# Changing a minibinder against a hydrogenase maturation protease

The target is a hydrogenase maturation protease from Pseudomonadota.

Target sequence: MRARPTPVAPLLVFGWGNLSRGDDALGPLLIERLRVLAAPGLSVDYLDDYQLQIEHALDLVGRQRVLFVDASLSCLAPFEVTKLRAAPDSSFTSHALSPPALLQVFCNLRSEAPPPCTLLAIRGERFELGAPPSAAALAHLAAALAWAADWLAAPVAEPKPCSSNGVDSPQASATMRMATPLSTALPDSGSRT

Starting binder: NDDDEKQQKIIMMIFDHLLQKLKKSGDSSARSKIFQRIIELVTLVYLDVGGDDEDEFISFLRALKEFENGKISIEELRESFKEFVRKIFARRR

Structure prediction before any mutation:
């Protein structure tokens, strides 16, 4: 007897932050904007939450690539893009779980490497309770949205059960291999973490 | 072995977190989502065994239903899950 989970979209975009704290809303706001702009035919799941929690490791299962989105007071404007690596962290009880710590949870849960994960950190200026997002942050959000749209449009590097069977379209496969979003972020480097 | 111990520990940590969310949850919609996450976790753990014997899987799902119906405590549900995990990992060896 075999029980199999429901297939998931190969792409995941997860944005988090507190909608009631000014520019901390940038993660969920990017998710909202991407849902509206979703191109036909993209297979992507959009998730948002107040913060990263340990059960979000379950959402990484079966993904080909993942984009994490949050606000940052310390990144360069308008946004920074970094590649994430799993990193041990034993202190996530009352503190926000970091993306590297979540990747480590995934590694321990699955005994396998996590999918490629990218952090889109959007520069925020104001994080006070009850404040609306700042005008500067909304401009940064617009720039980040354009970058994220390009990330979504990059080819899905599917294992291609159909193409391993030799019946898929060759030109679609060729164009799906390149990750375009990396070229728009100055501190781009997947080598950061 | 060490990898199995780490995996079991993480599985229990995720489950315990979901139980804490369940303790704090209000009505229906929030609780239903948490139950779905628990089922996702149990299914993932069960698939690692890949066997034909689903007694442990069904036994835990029965306990989850009994908990939902108020017939067992959250501590009894946790013990049922712990036993499920222990049995699944014993079969992998």
């Amino acid at each position: 007897m075999r029980a199999r989970p429901t297939p998931v979209a190969p792409l995941l975009v997860f944005g988090w932050g507190n909608l009631s704290r000014g520019d901390d809303a940038l993660g969920p706001l990017l998710i909202e904007r991407l849902r509206v702009l979703a191109a036909p035919g993209l297979s992507v799941d959009y998730l948002d939450d107040y913060q990263l929690q340990i059960e979000h490791a379950l959402d990484l299962v079966g993904r080909q690539r993942v984009l994490f989105v949050d606000a940052s007071l310390s990144c360069l404007a308008p946004f920074e893009v970094t590649k994430l690596r799993a990193a041990p962290d034993s202190s996530f009880t009352s503190h926000a779980l970091s993306p590297p710590a979540l990747l480590q949870v995934f590694c321990n849960l699955r005994s396998e490497a996590p999918p490629p994960c990218t952090l889109l950190a959007i520069r925020g200026e104001r994080f006070e309770l009850g404040a609306p997002p700042s005008a500067a942050a909304l401009a940064h959000l617009a720039a980040a949205l354009a970058w994220a749209a390009d990330w979504l449009a990059a080819p899905v590097a599917e294992p291609k059960p159909c193409s391993s069977n030799g019946v898929d379209s060759p030109q679609a496969s060729a164009t799906m291999r390149m990750a375009t979003p990396l070229s728009t972020a100055l501190p781009d480097s997947g080598s950061r973490t | 072995n060490d990898d199995d111990e780490k995996q079991q520990k993480i599985i229990m940590m995720i489950f315990d977190h979901l139980l804490q969310k369940l303790k704090k949850s209000g009505d229906s919609s929030a609780r239903s989502k948490i139950f779905q996450r628990i089922i996702e976790l149990v299914t993932l753990v069960y698939l690692d065994v890949g066997g034909d014997d689903e007694d442990e899987f069904i036994s835990f799902l029965r306990a989850l239903k009994e908990f939902e119906n108020g017939k067992i405590s959250i501590e009894e549900l946790r013990e049922s899950f712990k036993e499920f995990v222990r049995k699944i990992f014993a079969r992998r060896r």

All structures and binding effects here, however plausible, are computed rather than measured.

## Design 1: T43D/L47E

Does T43D/L47E in the binder improve binding, or is it a liability?

Prediction: It improves binding, and this design becomes the template, the best so far and the base for further changes.

Both changes lie in helix 2. L47 rests against target R4 and P5, whereas E47 forms salt bridges with target R2 and R4. D43 grazes target residues 3–5, where T43 has no lasting contact. The binder shifts, bringing its F57 against target R2. Acidic side chains plausibly suit this basic stretch, but neither change is tested alone.

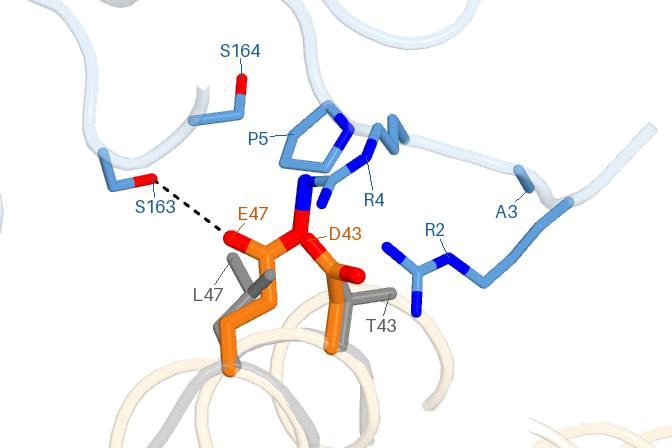
T43D/L47E near target R2, A3, R4 and P5, with old side chains overlaid in gray on the new pose, new ones in orange and target residues in blue. Throughout, dashed lines are the polar contacts of just the one model drawn; a bond that most other predictions lack is treated as absent in the text.

## Design 2: I34M/E54D

What is the expected effect of I34M/E54D on binding?

Prediction: Little effect is expected, so the template stays.

Binder position 34, in helix 2, has no stable target partner either way. Shortening the binder's loop residue E54 removes a glancing touch with target R2, which appears dispensable.

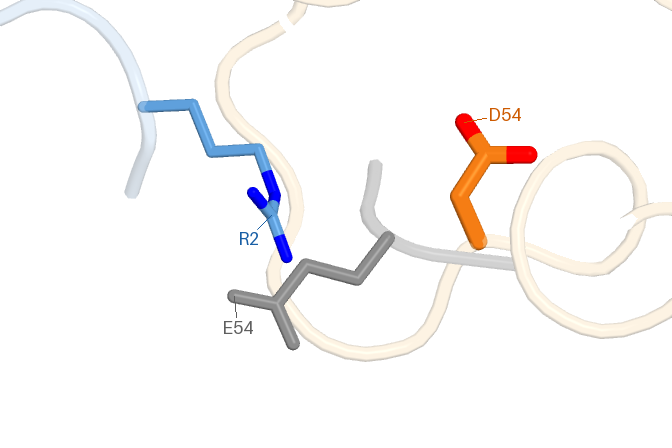
E54D beside target R2.

## Design 3: K21I/E40K

Quick check on K21I/E40K: gain, loss, or wash?

Prediction: Loss. Neither change is kept.

In helix 1, binder K21 hydrogen-bonds to target Q53 and forms a salt bridge with target E55; isoleucine can do neither. In helix 2, K40 gains packing and a backbone hydrogen bond with target L58, while binder R37 and F57 lose packing as the pose moves. Losing K21's polar bonds is a likely cost, though it is not isolated.

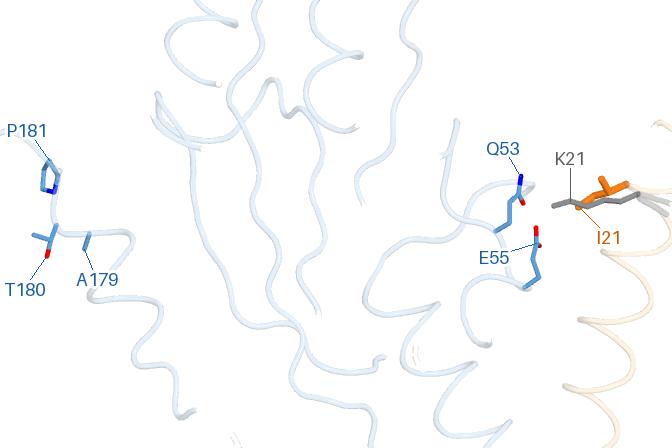
K21I with target Q53 and E55.

## Design 4: K21L/L44Y

Does K21L/L44Y help binding, or is it a liability?

Prediction: It is a large liability, and the template stands.

Binder L21 only brushes target Q53 and E55, so lysine's bonds disappear again. In helix 2, Y44 keeps leucine's contacts with target L109 and R110, adds hydrogen bonds to both and reaches target L58. These additions do not rescue the pair. The missing lysine may be responsible, and the bulky tyrosine may also push the binder into a poorer pose.

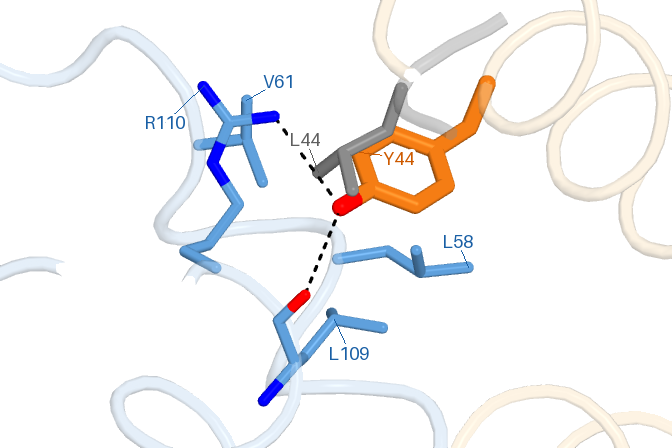
L44Y among target L58, V61, L109 and R110.

## Design 5: E47R/E54D

In short, how should E47R/E54D affect binding?

Prediction: Binding should stay about the same, so the template is retained.

Reversing the charge at binder position 47 removes the salt bridges to target R2 and R4, while binder D54 settles against target M1. Unless that contact compensates, the bridges matter less than design 1 suggests.

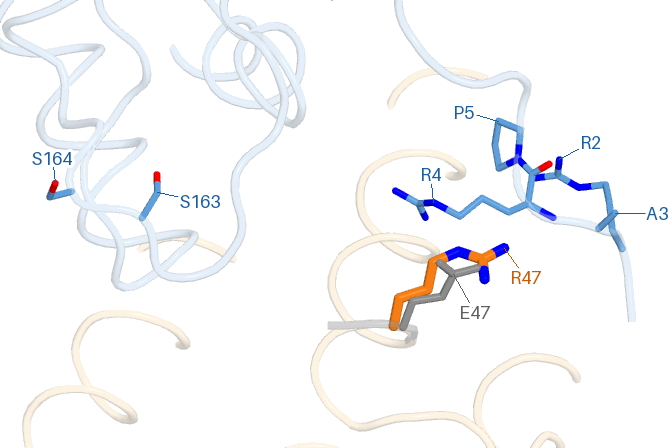
E47R near target R2, A3, R4 and P5.

## Design 6: I10T/I58D

Is I10T/I58D a gain, a loss, or a wash?

Prediction: Gain. Both changes join T43D/L47E in the template.

In helix 1, the smaller, more polar T10 lies against target N108 and L109, just as I10 does. Binder position 58, in helix 3, makes no lasting contact before or after. The pose moves, and binder R37 loses its packing with target L58. These contacts do not explain the improvement.

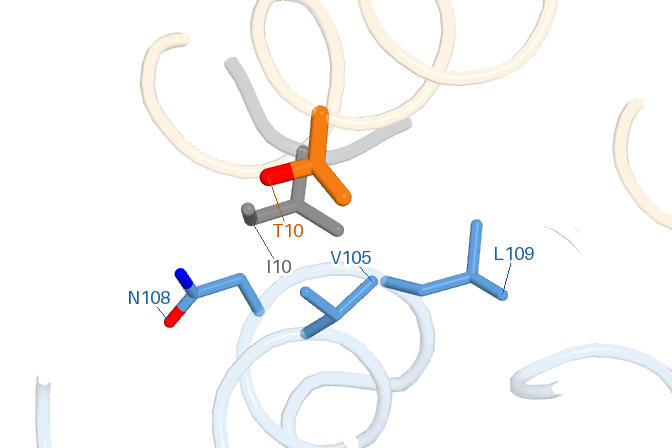
I10T beside target V105, N108 and L109.

## Design 7: I14N/R37H

Does I14N/R37H improve binding, or harm it?

Prediction: It harms binding severely, and both changes are dropped.

Binder I14, in helix 1, nestles among target I54, E55 and L109; polar asparagine retains only I54. In helix 2, H37 trades arginine's salt bridge to target D59 for a hydrogen bond and loses the bond to the target E55 backbone, despite gaining some packing. Reduced hydrophobic burial and lost charge pairing could both contribute.

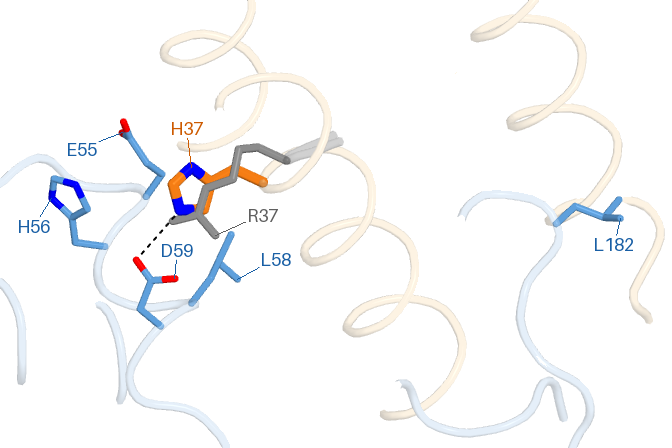
R37H with target E55, H56, L58 and D59.

## Design 8: R37K/L44V

What effect on binding is expected from R37K/L44V?

Prediction: Essentially none, leaving the template unchanged.

Binder K37 loses the backbone hydrogen bond to target E55 but preserves the salt bridge with target D59. Binder V44 still meets target L109, though it no longer reaches V61 or R110. Keeping a positive charge and a hydrophobic side chain at these respective positions seems sufficient.

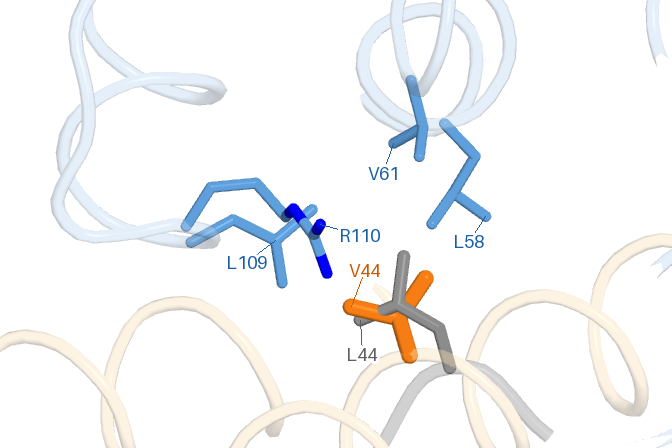
L44V among target L58, V61, L109 and R110.

## Design 9: K6I/R37K

Quick check on K6I/R37K: gain, loss, or wash?

Prediction: Wash. Neither change carries forward.

In helix 1, I6 leans on target N108 as K6 does, suggesting that this contact needs no charge. Binder K37 again pairs with target D59.

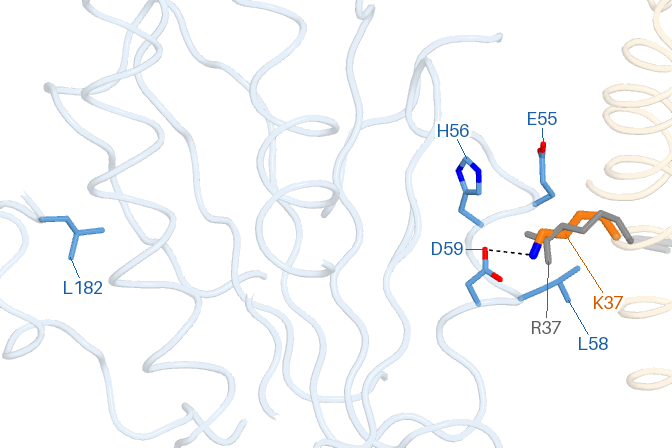
R37K near target E55, H56, L58 and D59.

## Design 10: D3E/S32A

Is D3E/S32A an improvement or a liability for binding?

Prediction: Neither; it is neutral, and the template stays.

In helix 1, the longer E3 gains a hydrogen bond to target S111. Such a bond near a chain end may add little because water competes for it. Binder position 32, in helix 2, holds no contact in either form.

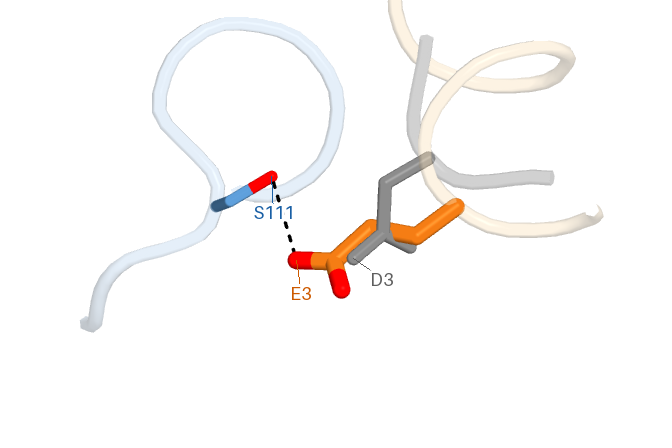
D3E beside target S111.

## Design 11: E47R/L64A

What is E47R/L64A expected to do to binding?

Prediction: Very little, so neither change is adopted.

In this template, binder E47 has already lost its salt bridges, and R47 merely skims target A3, R4 and P5. Neither L64 nor A64, in helix 3, engages the target. A second tolerated reversal suggests that the charge at binder position 47 is not essential.

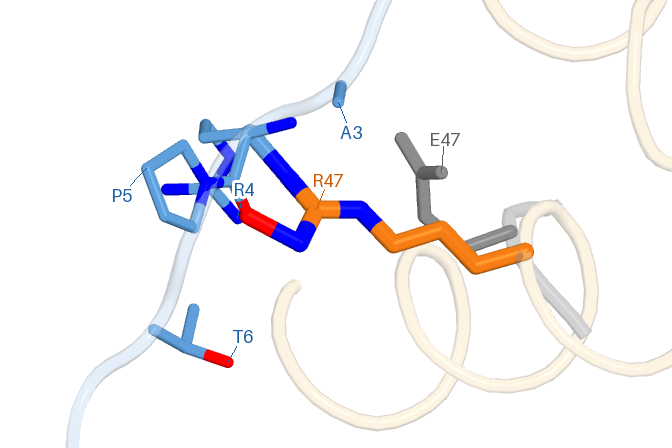
E47R near target A3, R4, P5 and T6.

## Design 12: R37K/F57S

Does R37K/F57S come out as a gain, a loss, or a wash?

Prediction: Wash. The template holds.

Lysine at binder position 37 once more maintains the salt bridge to target D59. F57, in helix 3, no longer has a stable target contact in the template, so serine has none to lose.

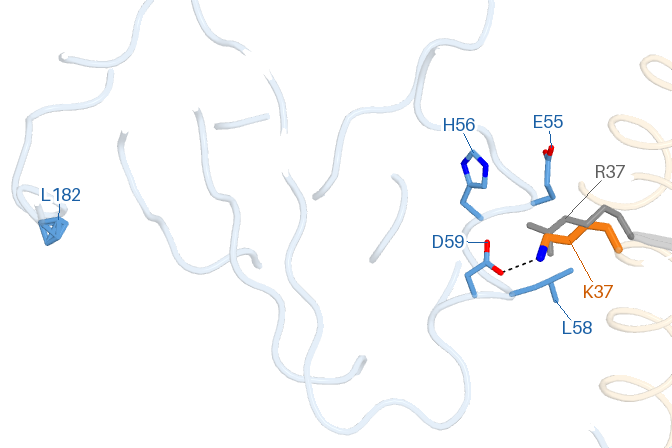
R37K alongside target E55, H56, L58 and D59.

## Design 13: S32A/Q36K

Does S32A/Q36K help binding, or hinder it?

Prediction: Neither; it is neutral and is set aside.

These helix 2 positions lack persistent target partners before and after, so the added charge apparently finds nothing to pair with. Binder L44 slips off target V61 at no evident cost.

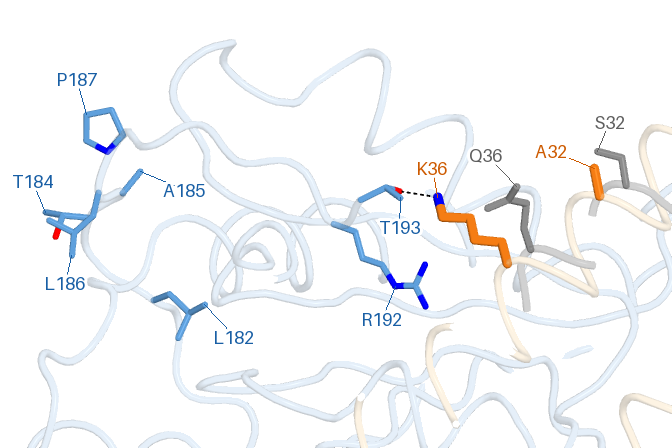
S32A/Q36K with target L182, T184, A185, L186 and P187.

## Design 14: Q36K/K65E

Briefly, what is the expected effect of Q36K/K65E on binding?

Prediction: No appreciable effect, so the template remains.

The binder gains a positive charge in helix 2 and reverses one in helix 3. Neither site makes a sustained target contact, which probably explains the tolerance.

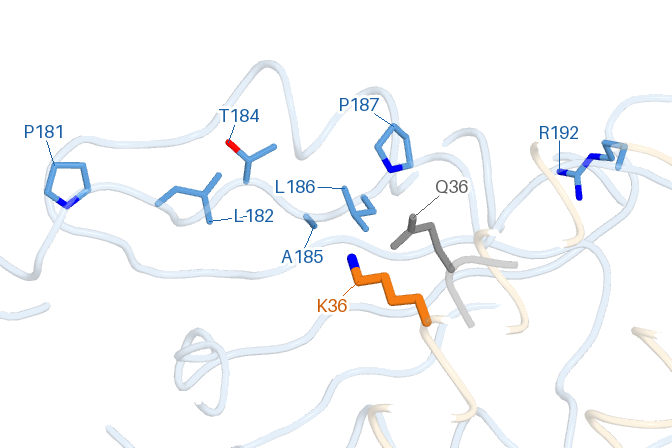
Q36K with target P181, L182, T184, A185 and L186.

## Design 15: K65D/E68A

Quick check on K65D/E68A: gain, loss, or wash?

Prediction: Wash. These changes are not kept.

One charge in the binder's helix 3 is reversed and another removed. Neither the old nor the new side chains hold on to the target, consistent with this helix having little direct role at the interface.

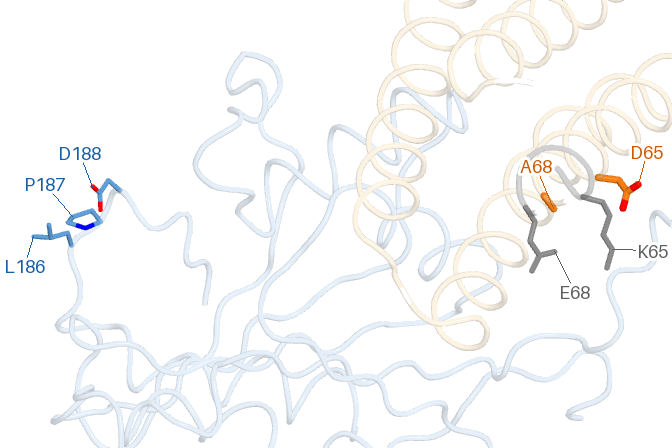
K65D/E68A with target L186, P187 and D188.

## The resulting binder: I10T/T43D/L47E/I58D

Design 6 is the best overall. It is predicted to bind better than the starting binder, and its interface is modelled with confidence.

Final sequence: NDDDEKQQKTIMMIFDHLLQKLKKSGDSSARSKIFQRIIELVDLVYEDVGGDDEDEFDSFLRALKEFENGKISIEELRESFKEFVRKIFARRR

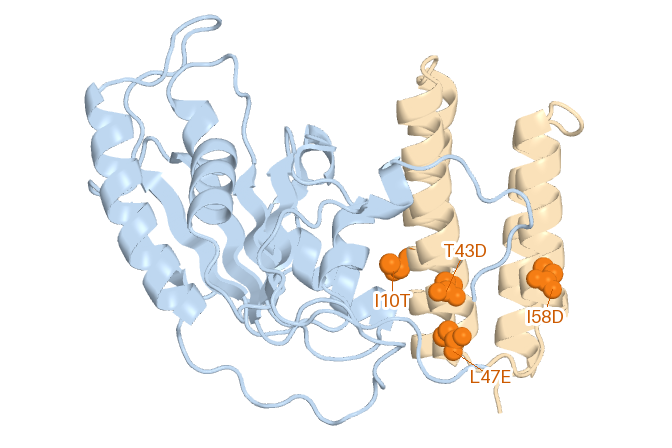
The final complex, with the target pale blue, the binder pale orange and the side chains of I10T/T43D/L47E/I58D as orange spheres.

## What this target wants from a binder

The predictions favor two helices covering the target's hydrophobic I54, L58 and L109, with positive charges meeting its E55 and D59.

On binder helix 1, they favor hydrophobic I14 against target I54 and L109, and K21 bonded to target Q53 and E55. Binder Q7 and H17 add hydrogen bonds, and M13 and L18 add packing, although these four are never varied. Position 10 accommodates threonine.

On binder helix 2, they favor arginine or lysine at 37 for target D59, and a modest hydrophobic side chain, leucine or valine, at 44 for target L109. Binder L41, also never varied, covers target L58. T43D/L47E and I10T/I58D are favored as pairs, with no single change shown to be responsible.

The combinations to avoid are those that replace binder K21 with a hydrophobic residue, especially alongside tyrosine at 44, or that make position 14 polar while removing the charge at 37. Preserving these central contacts appears to matter more for predicted binding than adding hydrogen bonds around them.